The target is an N-acetyltransferase domain-containing protein, and the binder is a minibinder of 78 residues.

Target sequence: MSLDPGSAAIIQLAWARRLGLDDGAFARALETGERITRVDDSAHSVEFVRLFGSSALVGPQWALDAAAGISDEEMAQHVTLLTITRTHGGHGQGSAALFFADDLPLLQTAEELTVSHGNPEAIELEGLCPPDDVNEVGLSDLENRYTIIHDDEGQRMPVACGAYSEWEGILAHMGVLVAPEWRRRGLGSLAASVAAHEALASGLTLQWRTDVSNKGSLATARSLGFSTGGIHTSVLLGQVR
Starting binder sequence: MEEIFDFDAIEKRDEKALKKLIEEAEEYAKKFEEKDPEDLEELRKFLKKFKKNGNLTYKERRSLRRFLFFLKLFEKKK

The predicted pose of the binder on its target:
């Protein structure tokens, strides 16, 4: 699968808006080869993004100064941000892979596929999952939810939910949650595909963001046909919570 | 709000997403009619295609949404 011409520029514009950069920032960075920077001395975080060959760093001046001379490859690592922010209470967050798609293959299903668009089924599914999984996915923050309903001998239950939220007006930020009992059956990919095609029907470009340590999510994104586009690495600042 | 989901039919079936996109395009076409007639040509192209075919493909919907996104960027800050 591939991204259409110009998709990188659209994605970069969305990220420029997310990071408080001007609309031309990524285009200029492509010409100069230099890291984009934005100083925010009141920031509660330091954020680094690498996206289609360009990079940006946003945070307090002292953090930008500490990052001078550190390569983009090193800056993409979470430990690097923790190290340069250690004396200012740097903690939390992490390093996430960014995947994108303009289109995905249509799936064929052997059985009838029942999908609920309602909140009660997504909430019920969350109740079947460990809290860490629920918090990682954040279905409550993804307003478009598509929950697969399984009917087992007359017992109906939610088994997986694919979801998206509109992000910066042009991207669909994706999420997927699968009940533990139902994992390793392709339901995550199926639920993600349902949400993805609903987002594509709205004219959105798909974004799949996942922690670099989450091997299952990385594999799912690749198998669905998403393409890698970058990395987003961040830490929070301040006193230990 | 439960359905039997069919991947092959979603482009034709998802009239709500298409209607929302077309309504936004019509709103902008009205808005620019008095200020910037050349930007209207691209919007009118999409609206004409929708009127002729009763639908837009995923690629056409993406192009229209991106064009509206650019119009919003070059209009004053939101």
């Amino acid at each position: 699968m591939s991204l259409d011409p110009g998709s990188a520029a659209i994605i970069q514009l969305a990220w420029a808006r997310r990071l408080g950069l001007d609309d031309g920032a990524f285009a200029r960075a492509l010409e100069t080869g230099e890291r984009i920077t934005r100083v925010d001395d009141s920031a509660h975080s330091v954020e680094f993004v690498r996206l289609f060959g360009s990079s940006a760093l946003v945070g307090p001046q002292w953090a930008l100064d500490a990052a001078a001379g550190i390569s983009d490859e090193e800056m993409a690592q979470h430990v690097t941000l923790l190290t340069i922010t250690r004396t200012h209470g740097g903690h939390g967050q992490g390093s996430a892979a960014l995947f994108f798609a303009d289109d995905l293959p249509l799936l064929q299903t052997a059985e009838e596929l029942t999908v609920s668009h309602g909140n009660p089924e997504a909430i019920e599914l969350e109740g079947l999952c460990p809290p860490d999984d629920v918090n990682e996915v954040g279905l409550s923050d993804l307003e478009n939810r598509y929950t697969i309903i399984h009917d087992d001998e007359g017992q109906r239950m939610p088994v997986a939910c694919g979801a998206y939220s509109e992000w910066e007006g042009i991207l669909a930020h994706m999420g997927v949650l699968v009940a533990p009992e139902w994992r390793r059956r392709g339901l995550g990919s199926l639920a993600a595909s349902v949400a993805a095609h609903e987002a594509l029907a709205s004219g959105l470009t798909l974004q799949w963001r996942t922690d670099v340590s989450n091997k299952g999510s990385l594999a799912t994104a690749r198998s669905l046909g998403f393409s890698t586009g970058g990395i987003h690495t961040s830490v929070l600042l301040g006193q230990v919570r | 709000m439960e359905e039997i989901f069919d991947f092959d039919a979603i482009e034709k079936r998802d009239e709500k997403a298409l209607k929302k996109l077309i309504e936004e395009a019509e709103e902008y076409a009205k808005k620019f009619e008095e200020k910037d007639p050349e930007d209207l040509e691209e919007l009118r192209k999409f609206l004409k295609k929708f009127k002729k075919n009763g639908n837009l493909t995923y690629k056409e919907r993406r192009s229209l949404r991106r064009f509206l996104f650019f119009l919003k960027l070059f209009e004053k800050k939101k």

No laboratory affinity measurements support what follows: the structures, the contacts and the verdicts on binding are all computed predictions.

The first round combines three mutations, I4W, D14S and D39A. In the starting design, the binder's Ile4, on its first strand, lies against the target loop residue Glu112. Asp14, on the first helix, contacts Ala201 but sits near Glu198, which is also negative. Asp39, on the second helix, has no lasting contact with the target. The triple mutant ranks better than the start and becomes the reference. Trp4 still rests on Glu112, Ser14 only grazes Ala201, and Ala39 remains clear of the target. Removing a negative charge from the neighbourhood of Glu198 probably helps, but the round does not separate that effect from the other two changes.

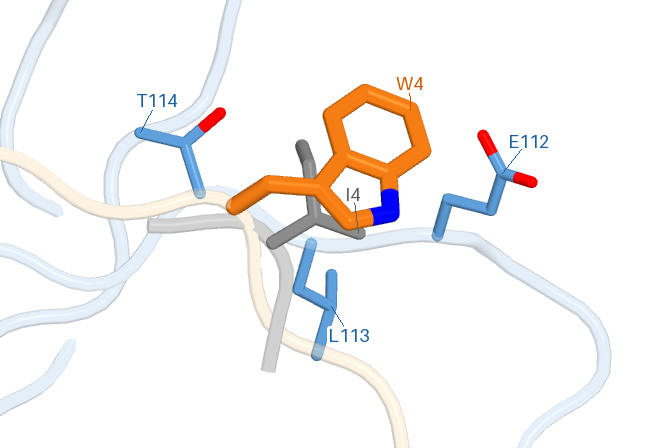
Close-up of I4W, with the old side chain in gray, the new one in orange and the target's Glu112, Leu113 and Thr114 in blue. Only one of the repeated predictions is pictured each time, with dashes for its possible hydrogen bonds; the discussion ignores those that don't recur across predictions.

The next round makes R61M and R66Y, both on the binder's third helix. In the reference, the side chain of Arg61 hydrogen-bonds to the backbone of the target's Ala201 and lies against that residue. Arg66 hydrogen-bonds to Ser7 and Thr205 and covers Ser7, Ile10 and Ile170. The pair is predicted to be strongly damaging, and the reference stands. Met61 now leans on Ser202, while Tyr66 keeps only its contact with Ile10. Methionine cannot replace the hydrogen bond of Arg61, which may be part of the cause, though the pair does not show how the loss divides between the positions.

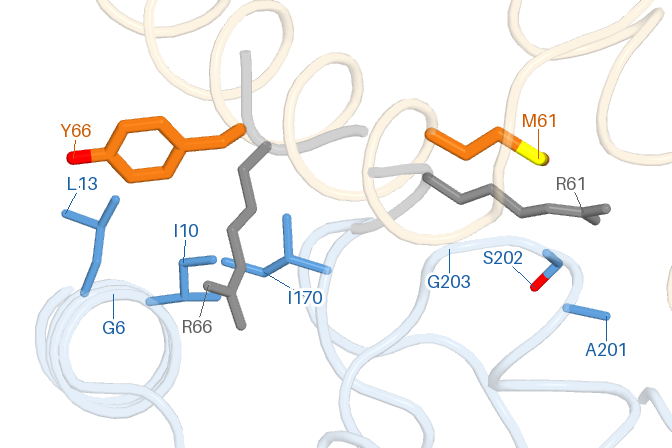
Close-up of R66Y and R61M, with the target's Gly6, Ile10, Leu13, Ile170, Ala201, Ser202 and Gly203.

D6S and R65K come next. Asp6, in a binder loop, has no steady partner on the target. Arg65, on the third helix, forms a salt bridge with Glu166, hydrogen-bonds through its side chain to the backbone of Ser202, and touches Gly203 and Leu204. By the score the double mutant is superior, and it is carried forward as the new reference. Lys65 keeps the salt bridge and the contact with Gly203 but gives up the rest, and Ser6 still meets nothing. Lysine's positive charge explains why Glu166 remains satisfied; the contacts do not explain why the design improves.

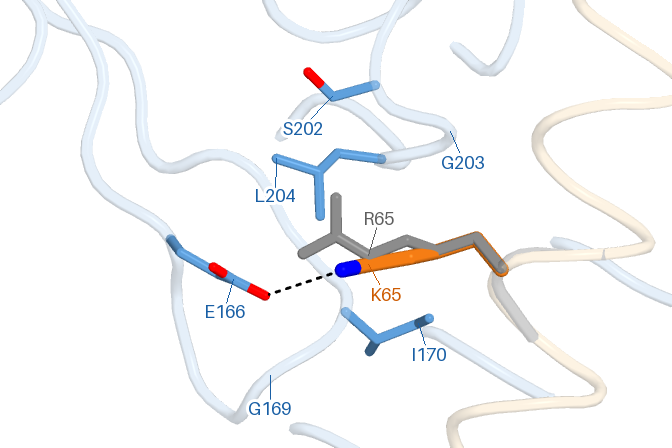
Close-up of R65K, with the target's Glu166, Gly169, Ile170, Ser202, Gly203 and Leu204.

The following round changes two residues of the first helix, F7L and L18H. Phe7 rests on the target's Leu106, in a loop, and Leu18 has only a marginal contact with Ala201. Together the mutations are expected to hurt badly, so the reference is kept. Leu7 has no steady contact, and His18 remains at the margin of Ala201. One modest contact disappears, which seems too little to account for so large a drop; the contacts leave this result unexplained.

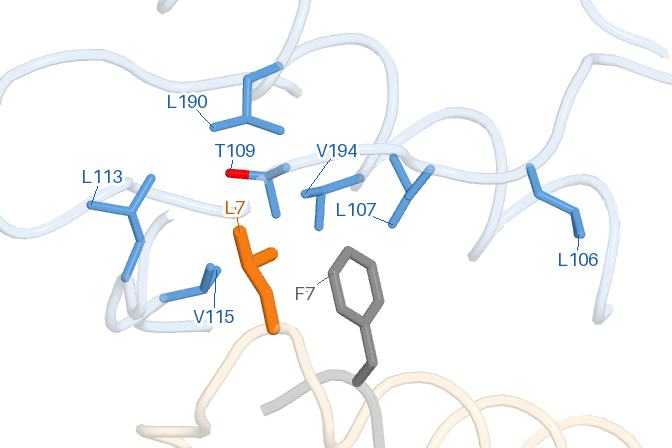
Close-up of F7L, with the target's Leu106, Leu107, Thr109, Leu113, Val115, Leu190 and Val194.

M1A and E3K alter the binder's first residues. In the reference, Met1 brushes Ser116, and Glu3, on the first strand, brushes Thr114 and Val115; all three target residues lie in a strand. The change is predicted to be tolerated, with the design ranking about level with the reference, which is retained. Ala1 sits more firmly against Ser116, and Lys3 forms a salt bridge with Glu112. The new pairing makes sense as an attraction of opposite charges, even though it brings no predicted gain.

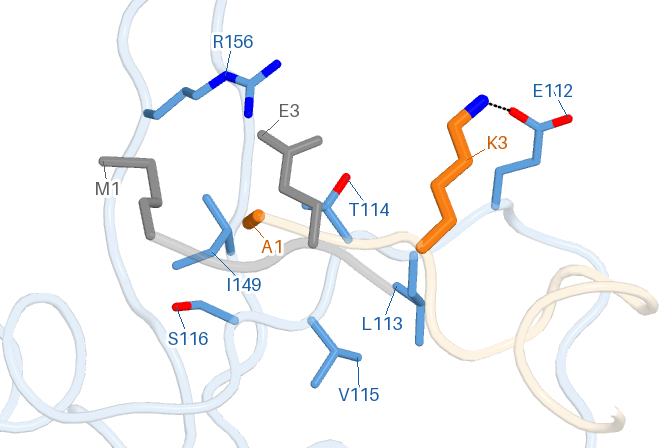
Close-up of E3K and M1A, the old binder laid onto the new pose, with the target's Glu112, Leu113, Thr114, Val115, Ser116, Ile149 and Arg156.

S6N is then paired with R66T. Ser6 has no steady contact in the reference, while Arg66 has the hydrogen bonds to Ser7 and Thr205 and the contacts with Ser7, Ile10 and Ile170 already described. The result is practically unchanged by the score, and the reference stays. Asn6 just reaches Leu113, and Thr66 keeps only Ile10. The binder also shifts in its pose: Trp4 gains contacts with Ile149 and Arg156, while Lys77 loses a salt bridge with Asp23. These gains may offset what the shorter threonine gives up.

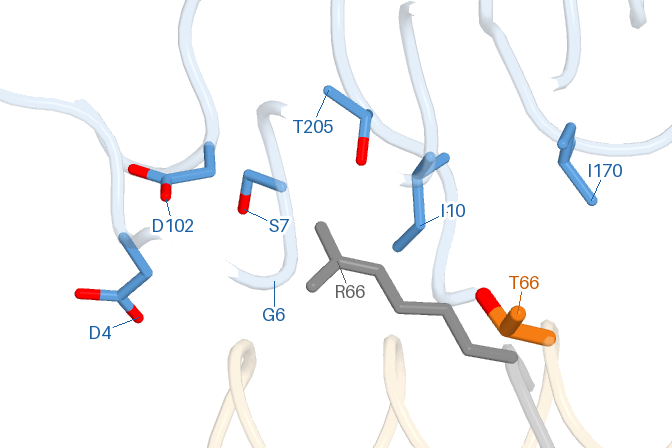
Close-up of R66T, with the target's Asp4, Gly6, Ser7, Ile10, Asp102, Ile170 and Thr205.

Another round brings R13H together with R66Y. Arg13, on the first helix, lies against Glu198 and forms a salt bridge with it; Arg66 is as before. This design ranks worse, and the reference remains in place. His13 has no steady contact with the target. Tyr66, in contrast, reproduces the contacts of the arginine it replaces, including the hydrogen bonds to Ser7 and Thr205. The likelier source of the loss is therefore position 13, where histidine, shorter and mostly uncharged at neutral pH, no longer answers the negative Glu198.

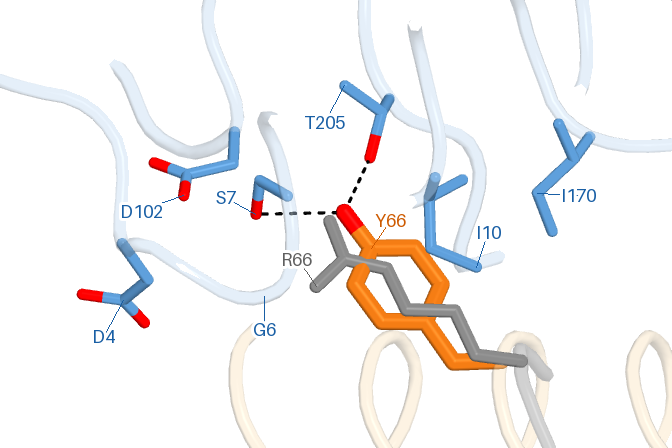
Close-up of R66Y, with the target's Asp4, Gly6, Ser7, Ile10, Asp102, Ile170 and Thr205.

F7E and R66F are tested together. The outgoing Phe7 touches Leu106, and the outgoing Arg66 serves Ser7, Thr205, Ile10 and Ile170. The double mutant is predicted to be tolerated, neither gaining nor losing noticeably, and the reference is not replaced. Glu7 hydrogen-bonds to Gln108, and Phe66 lies on Ile10 and Leu13. Nearby, the binder's Arg62 picks up a hydrogen bond to Ser7. An aromatic ring suits the greasy side chains of Ile10 and Leu13, which may compensate for the polar contacts lost at position 66.

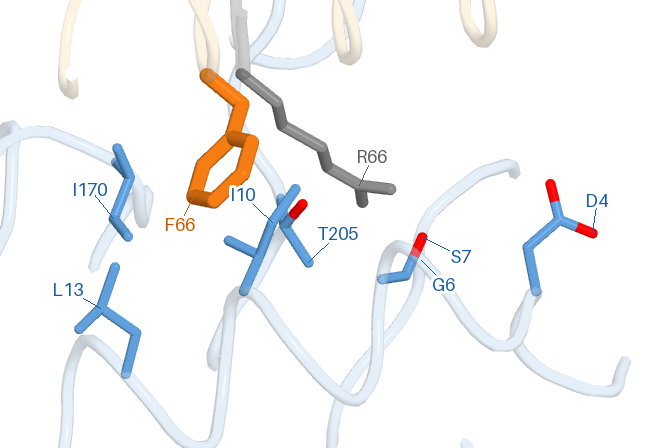
Close-up of R66F, with the target's Asp4, Gly6, Ser7, Ile10, Leu13, Ile170 and Thr205.

E3K returns, this time with K65V. Glu3 has its light contacts with Thr114 and Val115, and Lys65 holds Glu166 in a salt bridge while touching Gly203. The combination is inferior by the score, leaving the reference as it was. Lys3 grazes Leu113, Thr114 and Val115 without a salt bridge, and Val65 retains only Gly203. Since E3K was tolerated alongside M1A, the loss more probably comes from valine, which has no charge to offer Glu166, although this round does not isolate it.

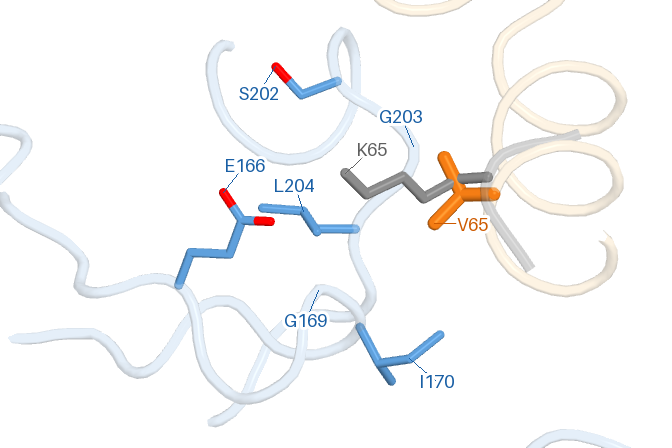
Close-up of K65V, with the target's Glu166, Gly169, Ile170, Ser202, Gly203 and Leu204.

The next pair is S14Y and F69T. Ser14 skims Ala201 from the first helix. Phe69, on the third, covers Leu13, Gly169 and Ile170. The double mutant ranks far worse, and the reference survives. Tyr14 finds no steady contact, and Thr69 touches only Ile170. Threonine is smaller and more polar than phenylalanine, so lost hydrophobic cover is a plausible cause, but the bulk added at position 14 could contribute as well.

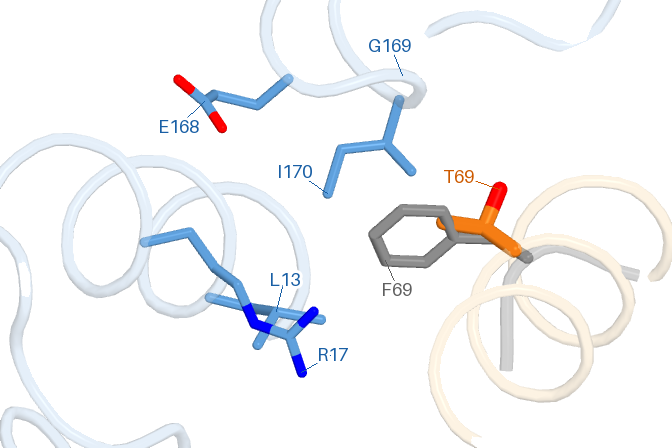
Close-up of F69T, with the target's Leu13, Arg17, Glu168, Gly169 and Ile170.

R62K and K77E both fall on the third helix. Arg62 forms salt bridges with the target's Asp4 and Asp102, hydrogen-bonds through its side chain to the backbone of Asp102, and touches Asp102 and Gly203. Lys77 has its salt bridge with Asp23. The pair is expected to hurt, and the reference is unchanged. Lys62 keeps the salt bridges but loses the hydrogen bond and Gly203, whereas Glu77 now sits close to Asp23 with the same charge. That repulsion is a likely contributor, perhaps along with the weaker hold of Lys62.

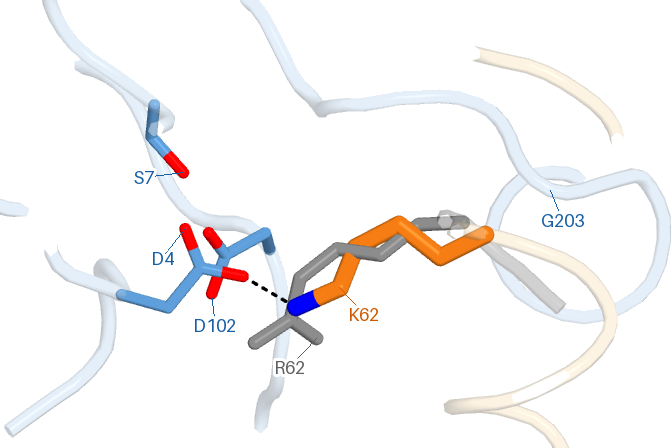
Close-up of R62K, with the target's Asp4, Ser7, Asp102 and Gly203.

F5M, R62Q and R66E are made at once. Phe5, in a binder loop, only skims Glu112 and Leu113, while Arg62 and Arg66 have the contacts given above. The triple mutant ranks worse and is set aside. Met5 actually gains, with a backbone-to-backbone hydrogen bond to Leu113 and contacts with Leu113, Val115 and Val194. Gln62 hydrogen-bonds to Ser7 and Thr205 but has lost the salt bridges with Asp4 and Asp102, and Glu66 reaches only Ile10. Removing positive charge near those aspartates, and adding a negative one, is the probable cause.

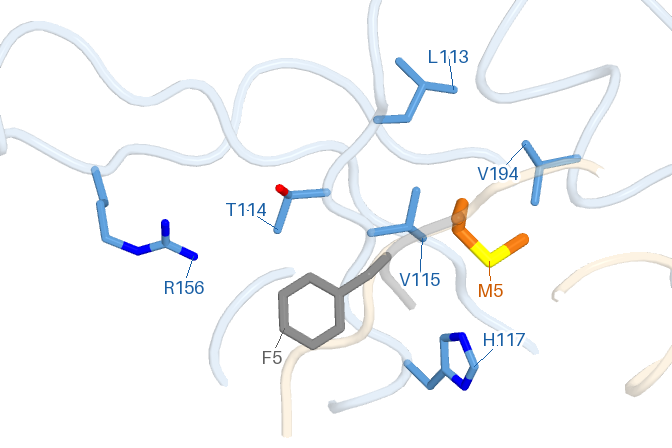
Close-up of F5M, with the target's Leu113, Thr114, Val115, His117, Arg156 and Val194.

E2F and F5G again alter the start of the binder. Glu2, on the first strand, has slight contacts with Val115 and Ser116, and Phe5 has its slight contacts with Glu112 and Leu113. The double mutant is predicted to be advantageous and becomes the reference. Phe2 pairs backbone to backbone with Val115 and lies on Val115 and Tyr146. Gly5 pairs the same way with Thr109, and its backbone also hydrogen-bonds to Glu112. Met1 settles against Thr114, Val115 and Ser116. A large aromatic side chain suits Val115 and Tyr146 better than a charged one, which probably accounts for part of the gain.

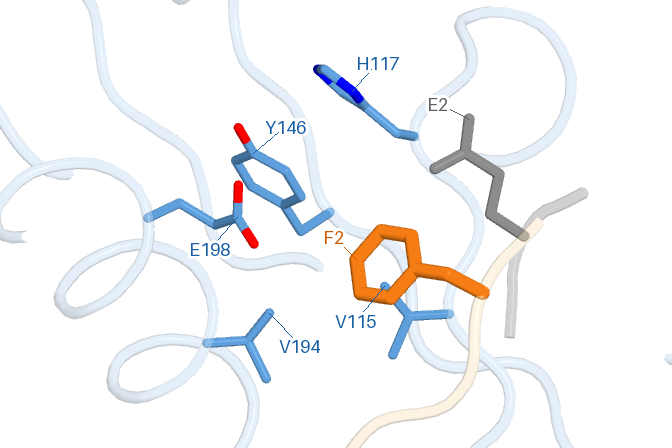
Close-up of E2F, the old binder laid onto the new pose, with the target's Val115, His117, Tyr146, Val194 and Glu198.

Against this newer reference, E3K is combined with I10Y. Glu3 now lies against Glu112 despite their like charges, and Ile10, on the first helix, touches Leu106. The outcome is neutral, and the reference holds. Lys3 stays on Glu112 and hydrogen-bonds to Thr114; Tyr10 keeps Leu106 and adds His197. Meanwhile Trp4 loses Leu113 and His197, and Gly5 loses its backbone hydrogen bond to Glu112. Gains and losses appear to cancel.

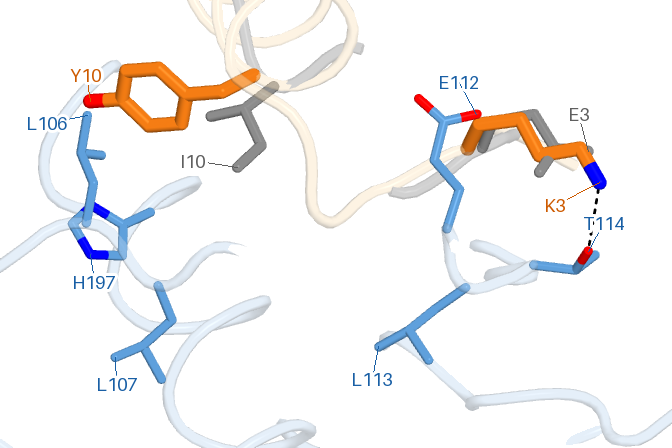
Close-up of E3K and I10Y, with the target's Leu106, Leu107, Glu112, Leu113, Thr114 and His197.

F7K and R66L form the next round. Phe7 grazes Leu106 and Gln108, and Arg66 still holds Ser7, Thr205, Ile10 and Ile170. The pair ranks level with the reference and does not displace it. Lys7 grazes Gln108 alone, and Leu66 lies on Ile10, while Arg62 gains a hydrogen bond to Ser7. Leucine's nonpolar side chain suits Ile10, which may help to balance the polar contacts lost.

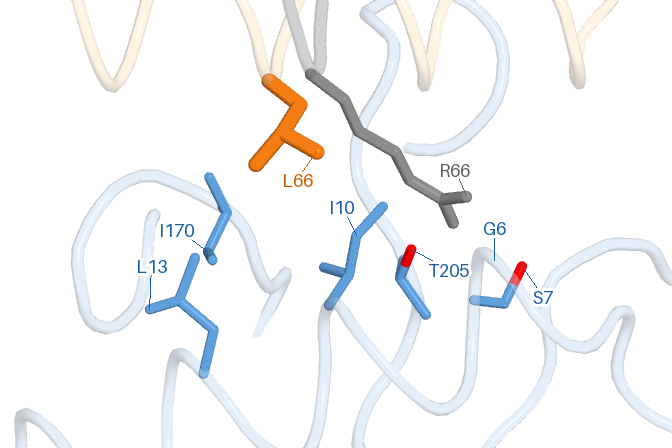
Close-up of R66L, with the target's Gly6, Ser7, Ile10, Leu13, Ile170 and Thr205.

The best design overall is the one that gained E2F and F5G, on top of I4W, D14S, D39A, D6S and R65K. It is predicted to be far better than the start.

Final binder sequence: MFEWGSFDAIEKRSEKALKKLIEEAEEYAKKFEEKDPEALEELRKFLKKFKKNGNLTYKERRSLKRFLFFLKLFEKKK

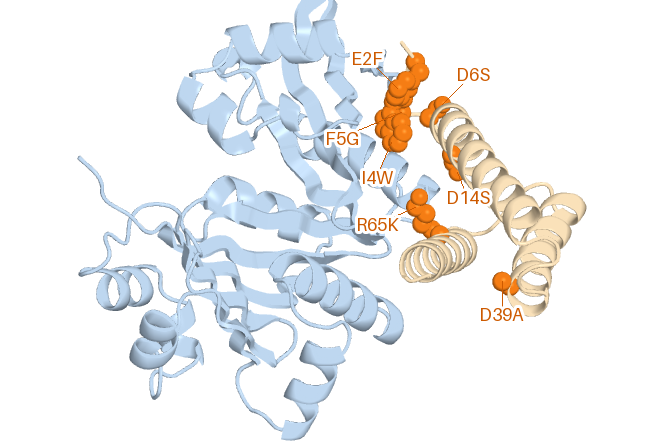
The whole final complex, with the target in pale blue, the binder in pale orange and the side chains that differ from the start as orange spheres.

For this target, the predictions favor a binder whose first strand pairs with the target strand around Val115 and sets nonpolar side chains there: an aromatic at position 2 for Val115 and Tyr146, and Trp4 over Leu113, Val194 and His197. Glycine at position 5 accompanies this arrangement, though its share is not isolated. On the helices, they favor positive side chains facing the target's acids: Arg13 for Glu198, Lys65 for Glu166, and Arg62 for Asp4 and Asp102. Phe69 appears to be needed as hydrophobic cover for Leu13 and Ile170, and Arg61 for its hydrogen bond to Ala201, but each was changed only alongside another residue. Position 66 is more forgiving: threonine, phenylalanine and leucine all pass in their pairings, none with a gain, while glutamate appears only in a losing combination and tyrosine only in losing pairs. Positions 3 and 7 also accept varied side chains, although F7L belonged to a pair that fell sharply. What the predictions advise against is negative charge near Glu198 or Asp23, and loss of the positive charges that face the target's acidic residues.